User: What is the target, and where does the nanobody sit on it?

Reply: It is a cysteine-rich CPCC domain-containing protein from Bacillota, possibly just one domain of it. The modelled site spans strands, loops and helices, mixing hydrophobic side chains with charged ones.

User: Here are the sequences, each numbered sequentially, with no antibody numbering scheme.

Target: MGYRCLCCGYLTLPVPDREAIGYICPVCFWENDVFLKKYTHKSACNRSLTLQEGEKNFIKFGACQERLVQYVREPKEEEIPPYYS

Starting nanobody: QVKLQESGGGLVQPGESLTLSCAVSVRLFDRVKLGWYRQAPGKQREMVASIFGGVLTSYLDSVKGRFTVSRDNTKNTVKLQMNSLKPEDTAIYYCNAKFVDPDYMDQYWGQGTQVTVSS

A model of the two together, with the target as the first chain:
């Protein structure tokens, strides 16, 4: 059972996001940043993108940054939250 | 087993420079994200600088312009050039390598090297 990536919402984290220091989501390539307190705070781990920007980029390009689209994959069946389907 | 060994830490005066180096025990390639984290007493370990694909760098805001991360895949090393050091940069610095497999992500940490900037 995975935990929700804050950028793309898929259940790709091996531990809750508050504990997932340095983990990169394989679906959107967002590096989990335990220092973000708000959706609009810039993430040093993610080239100063905010979660808002990462989510928008994921919807538009398929990764949290357009340059990273070649490194991501589709979510596995077990990574899709029931609410999403 | 992947091993990471940091070197180059020490005691310096404010305004001085240090170069941290990290030797990685396996071949490095572009899908490996390399970086430096630091941890001061009583604080969470925080990302300082990272590099992916040779050119995609990220920096903590408080170190931008002072620190530079670089990697050498042929020598299996990642380095952190730290200029204009300040007392608030005092911490244990950890090398980190993330091997991003399509199915899962593995991450490895070094033992850390102490950087102390006296006042």

How are changes to the nanobody judged?

Reply: Each design is compared with the reference, the best design so far. All structures and effects on binding are computed, and none is measured.

User: What does R31W/K33R/F52I do?

Reply: It ranks far worse. In the reference, binder R31 lies against target Y71, K33 forms a salt bridge with target E31, and F52 rests on target F29, L68 and Y71. The altered nanobody cannot be placed reliably, so there are no new contacts to interpret.

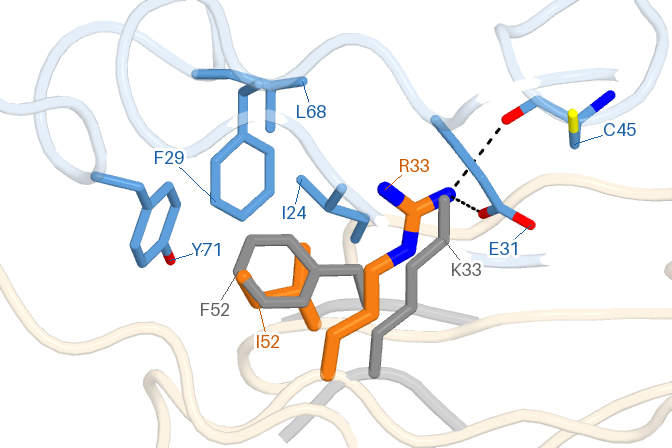
K33R and F52I near target F29, E31, L68 and Y71, with old side chains gray, new ones orange and target residues blue. Throughout, dashed lines are the polar contacts of just the one model drawn; only those that persist from model to model count as bonds in the text.

User: And F52E/M105L/Q107H?

Reply: This underperforms badly in silico. In CDR2, E52 trades the hydrophobic contacts for a salt bridge with target R67. In CDR3, L105 shifts from target Y23 to I24, and H107 loses the hydrogen bond to the backbone of target I21. Replacing an aromatic ring with a charge beside a nonpolar patch may contribute.

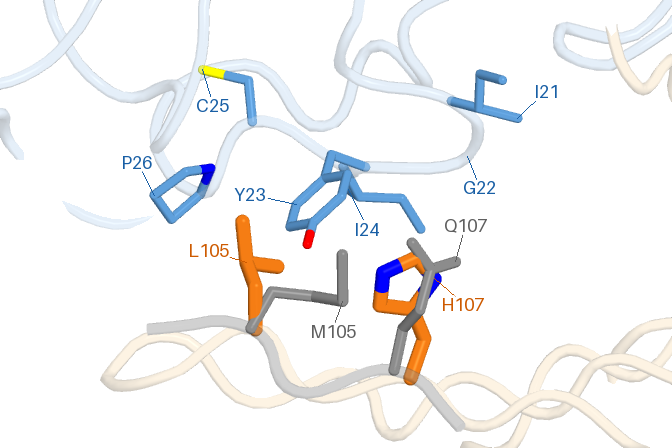
Q107H and M105L beside target I21, G22, Y23 and I24.

User: What about V55D?

Reply: It ranks better and becomes the reference. The CDR2 valine only grazes target R47 and R67, whereas aspartate forms a salt bridge with R67, and neighbouring binder L56 gains contact with R47. Charge complementarity is the likely reason.

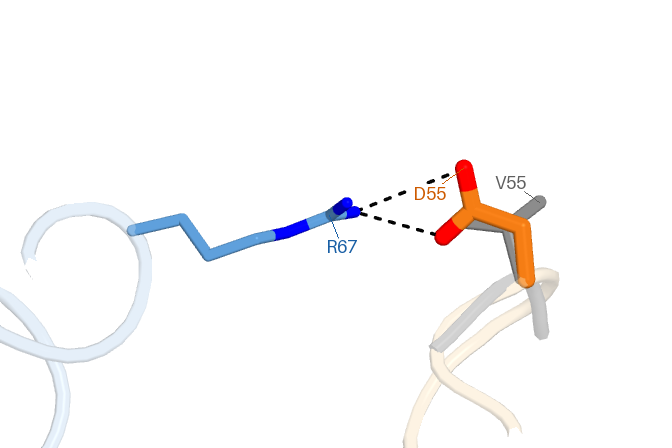
V55D with target R67.

User: How does L56Q/S58I/Y59K fare?

Reply: It is predicted to be deleterious. Q56 hydrogen-bonds to target R67 but gives up leucine's packing on R47, R67 and L68. I58 adds contact with target C45, K59 finds no stable partner, and binder T57 loses its backbone hydrogen bond to R47. Lysine may also be unwelcome in a loop facing arginines.

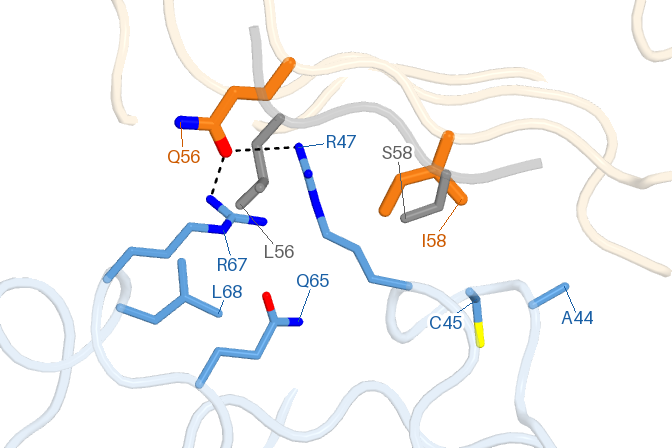
L56Q and S58I near target C45, R47, R67 and L68.

User: What happens with S58A/K98Y/P102R?

Reply: The ranking falls sharply. Binder K98, in CDR3, has a salt bridge with target E31 and a hydrogen bond to the G22 backbone; tyrosine loses both and settles on Y23 and I24. A58 moves from target R47 to C45, and R102 bonds to the backbone of Q70 and V72 instead of R73. The lost charge pair is one plausible cost.

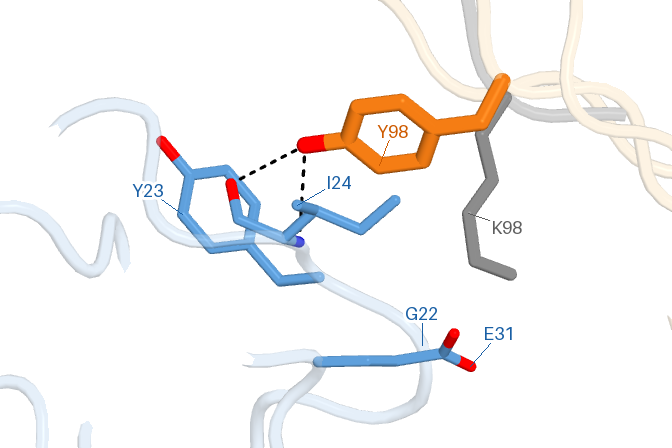
K98Y with target G22, Y23, I24 and E31.

User: And R31W/P102D/M105H?

Reply: It underperforms in silico. W31 in CDR1 hardly reaches target Y71, which arginine lies against, and D102 loses the backbone hydrogen bond to target R73. H105 leaves target Y23 for I24 and P26, bonding to the I24 backbone, but apparently this does not compensate.

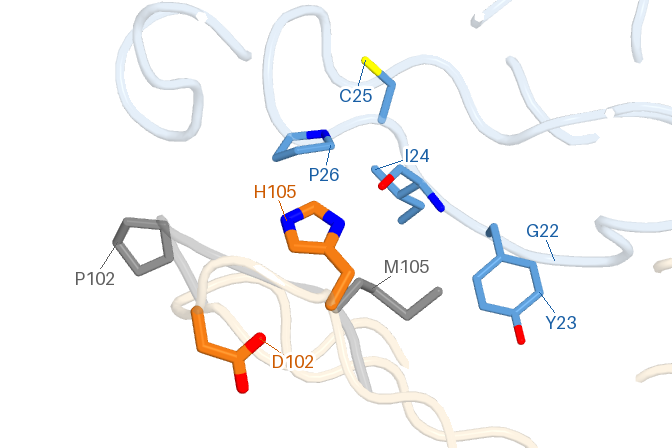
M105H and P102D near target Y23, I24 and P26.

User: What does V100I/P102L/D103E give?

Reply: A design that ranks worse. I100 still touches target F29, L102 keeps the backbone bond to R73, and E103 gains a salt bridge with K76. Binder K98 loses some packing on target E31, but the contacts do not clearly explain the decline.

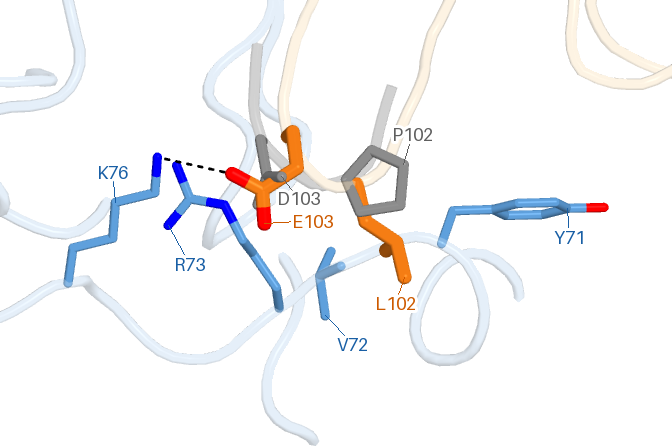
P102L and D103E near target R73 and K76.

User: How about D101T/Y104G/M105I?

Reply: This is predicted to be beneficial and becomes the reference. I105 leaves target Y23 for I24, P26 and F29, a nonpolar surface suited to a branched hydrocarbon. Position 101 has no lasting contact either way, and G104 only brushes the target. Binder framework residues Y37 and R45 gain contacts with target G22 and I21, while P102 loses its bond to R73. Better packing is a plausible cause, though no change is isolated.

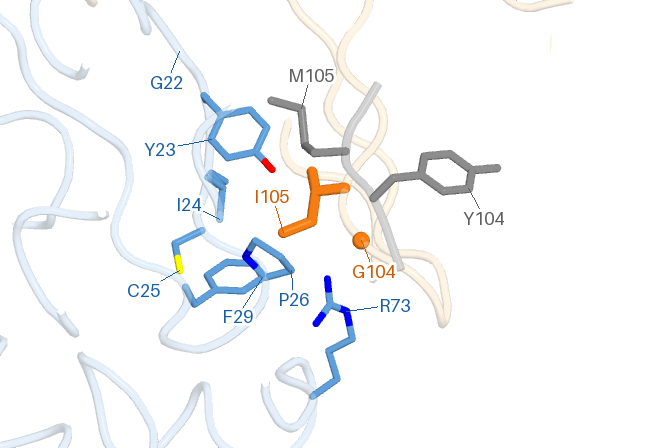
M105I and Y104G near target I24, P26, F29 and R73.

User: And S58N/Y59I/I105M?

Reply: It ranks worse. Methionine returns to target Y23 and keeps I24, but loses P26 and F29, and the new framework contacts disappear. N58 adds contact with target C45 and a bond to the R47 backbone, while position 59 remains marginal. The lost packing may outweigh these gains.

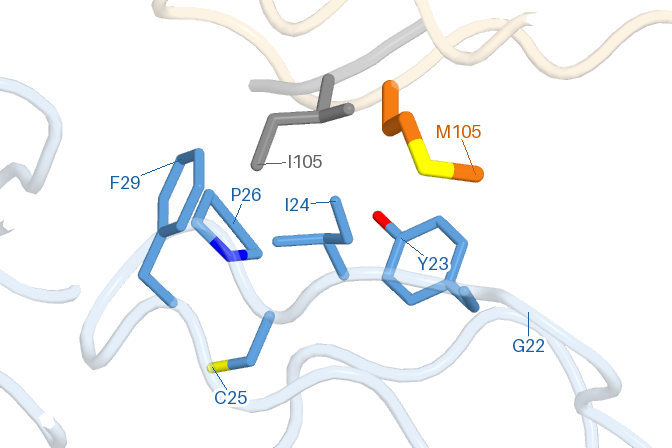
I105M with target Y23, I24, P26 and F29.

User: What about L56E/S58D/V100P?

Reply: It outperforms the reference in silico and replaces it. E56 adds a salt bridge with target R67. D58 forms one with target R47, bonds to its backbone and extends serine's contacts to A44 and C45. P100 loses contact with target F29. Acids suit these arginines, but the credit belongs to the set.

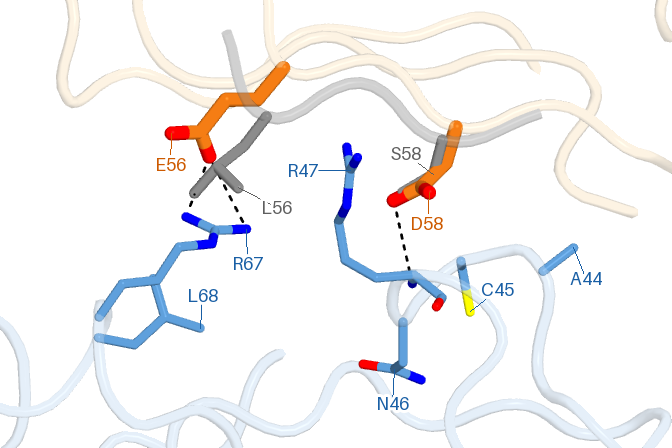
S58D and L56E near target A44, C45, R47 and R67.

User: What is the effect of K98Y/D103Q/G104Y?

Reply: It is predicted to be strongly deleterious. Y98 offers target E31 a hydrogen bond in place of a salt bridge, and Q103 loses the salt bridge that D103 now makes with target K76. Y104 hydrogen-bonds to K76, but neutral partners seem poor substitutes here. Binder W109 also loses target I21.

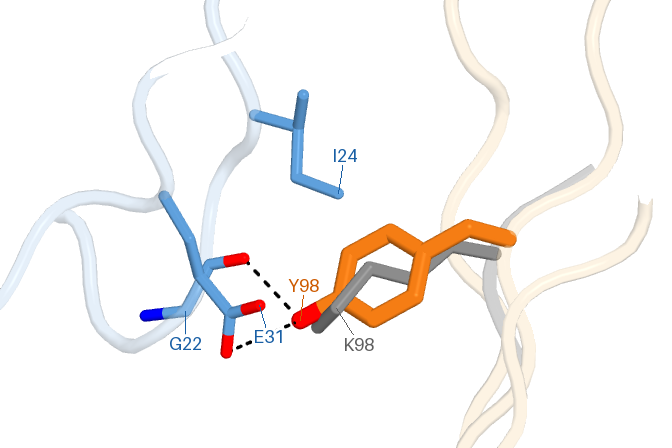
K98Y with target G22, I24 and E31.

User: And K33W?

Reply: That ranks far worse. The CDR1 lysine pairs with target E31 and hydrogen-bonds to the C45 backbone. Tryptophan does neither and lies on target F29, while binder F52 loses its contacts with F29 and L68. The bulky ring probably both removes a useful charge and crowds its neighbour.

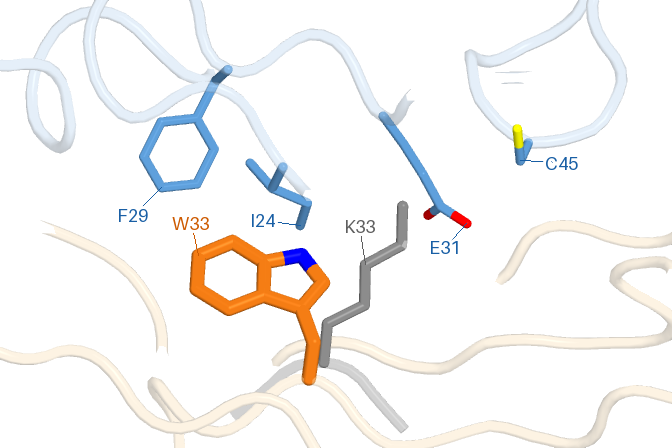
K33W with target F29, E31 and C45.

User: How does R31E/F52S/Y59V compare?

Reply: It underperforms by a wide margin in silico. S52 makes none of phenylalanine's contacts with target F29, L68 and Y71, and E31 on the binder scarcely reaches Y71. Position 59 stays peripheral. Leaving this hydrophobic patch uncovered is the likely cost.

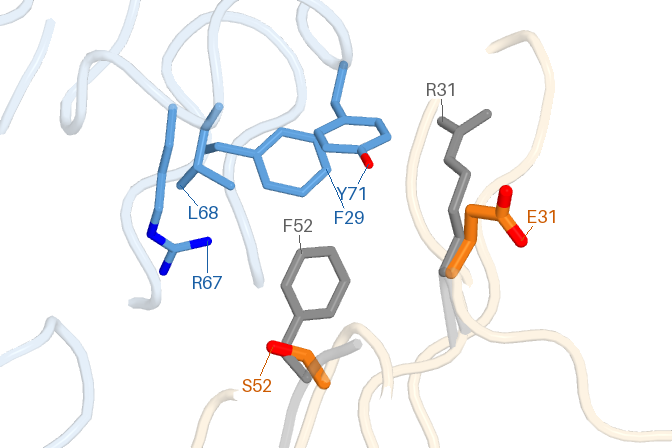
F52S and R31E near target F29, L68 and Y71.

User: What about F52Y/K98R/D103S?

Reply: The prediction is strongly deleterious. Y52 and R98 keep their predecessors' contacts, while S103 retains the backbone bond to target R73 but loses K76. That salt bridge is the visible loss, although the added hydroxyl or larger basic group could carry costs the contacts do not show.

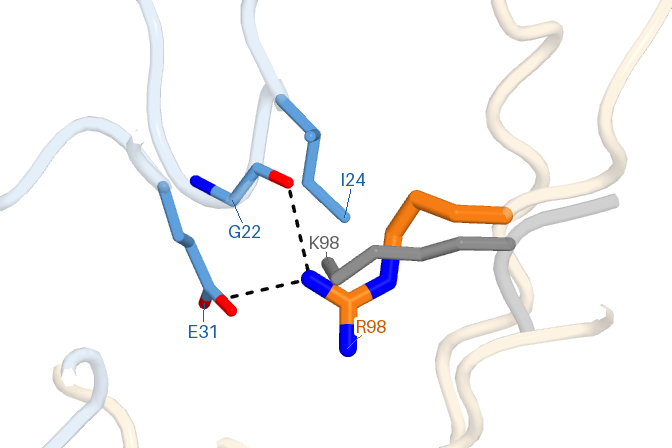
K98R with target G22, I24 and E31.

User: And G104D/I105M/D106T?

Reply: It is predicted to be neutral, so the reference stays. M105 loses target P26 but this time holds I24 and F29, and positions 104 and 106 contribute little contact. Binder K98 loses its salt bridge with target E31 without an evident penalty, which cautions against explaining outcomes by that bond alone.

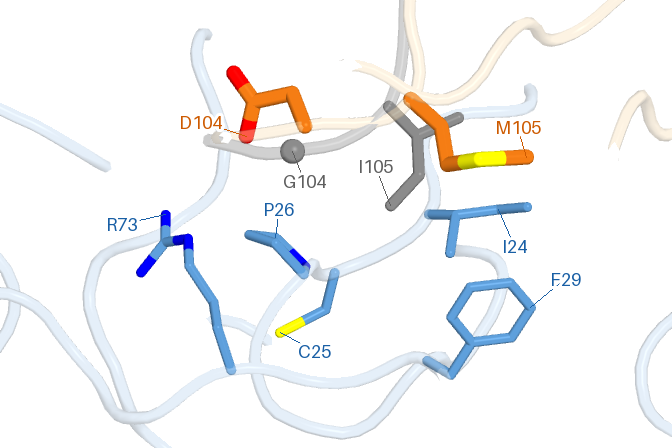
I105M and G104D near target I24, P26 and F29.

User: What does E56T/P102S/I105Y do?

Reply: It ranks about level with the reference, which is kept. T56 exchanges the salt bridge for packing on target R47 and R67, and position 102 remains marginal. Y105 covers the same patch as isoleucine and adds a bond to the backbone of target Y71. The changes may offset each other or simply be tolerated.

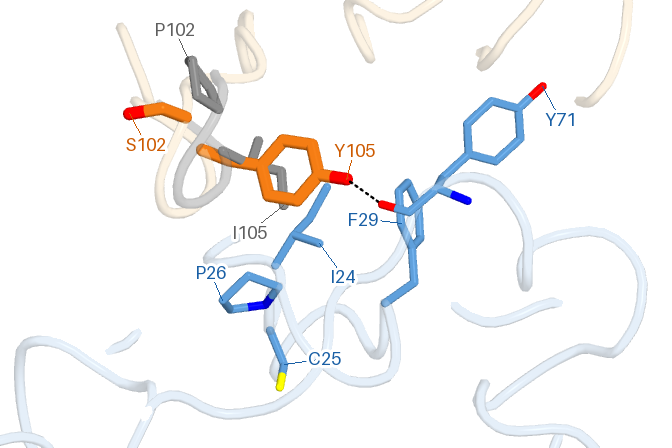
I105Y and P102S near target I24, P26, F29 and Y71.

User: How about T57W/D103W/Q107Y?

Reply: This ranks far worse. W57 gains a backbone bond to target R47, but W103 loses the bonds to R73 and K76, and Y107 moves from target I21 and G22 to Y23 and I24. Binder F52, I105 and W109 also lose contacts, suggesting that the large rings disturb the wider fit.

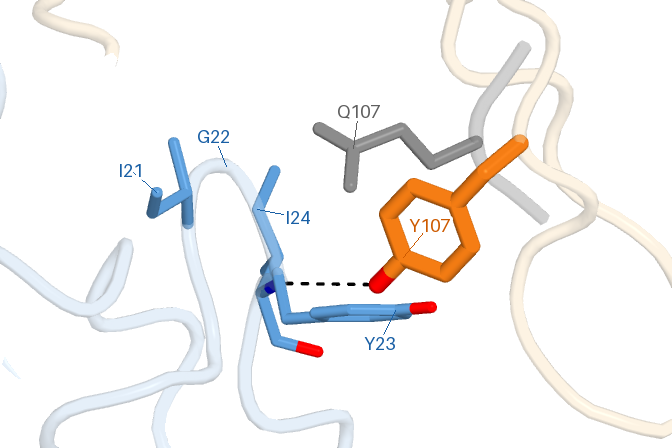
Q107Y with target I21, G22, Y23 and I24.

User: And F29T/E56L/D58S?

Reply: The ranking is essentially unchanged, and the reference stands. Binder position 29 has no lasting contact either way. L56 and S58 give up their salt bridges, but leucine packs on target R47 and R67, and serine still bonds to the R47 backbone. These acids therefore seem dispensable, at least with D55 present.

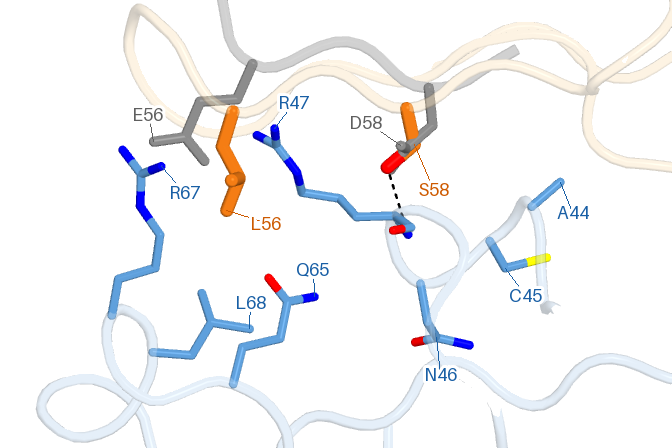
D58S and E56L near target C45, R47 and R67.

User: Which design is best overall?

Reply: The one carrying V55D/L56E/S58D/V100P/D101T/Y104G/M105I. It ranks far better than the start, with a confidently predicted interface.

Final sequence: QVKLQESGGGLVQPGESLTLSCAVSVRLFDRVKLGWYRQAPGKQREMVASIFGGDETDYLDSVKGRFTVSRDNTKNTVKLQMNSLKPEDTAIYYCNAKFPTPDGIDQYWGQGTQVTVSS

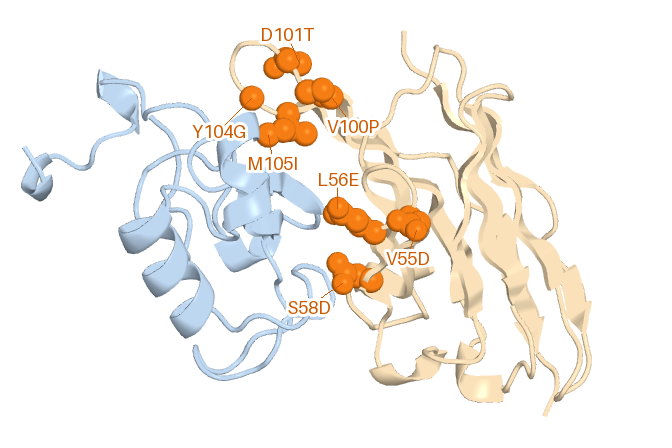
The final complex, with the target pale blue, the binder pale orange and side chains that differ from the start as orange spheres.

User: What does this target want from a binder?

Reply: The predictions favor lysines at binder positions 33 and 98, facing target E31, and an acid at 103, facing K76. They favor phenylalanine at 52 over target F29, L68 and Y71, supported by R31, and a hydrophobic side chain at 105 covering I24, P26 and F29, with isoleucine or perhaps tyrosine fitting. Aspartate at 55, near target R67, is the only gain isolated by a single change; acids at 56 and 58 appear optional. Binder Q107 and framework residues Y37, Q44, E46, M47 and W109 complete the interface.

The predictions disfavor tryptophan at 33 most directly. Designs that replace F52, K98 or Q107, or remove the charge at 103, also rank far worse, though always with other changes present. Large rings at these polar positions look risky, and a new hydrogen bond or salt bridge does not guarantee a better rank.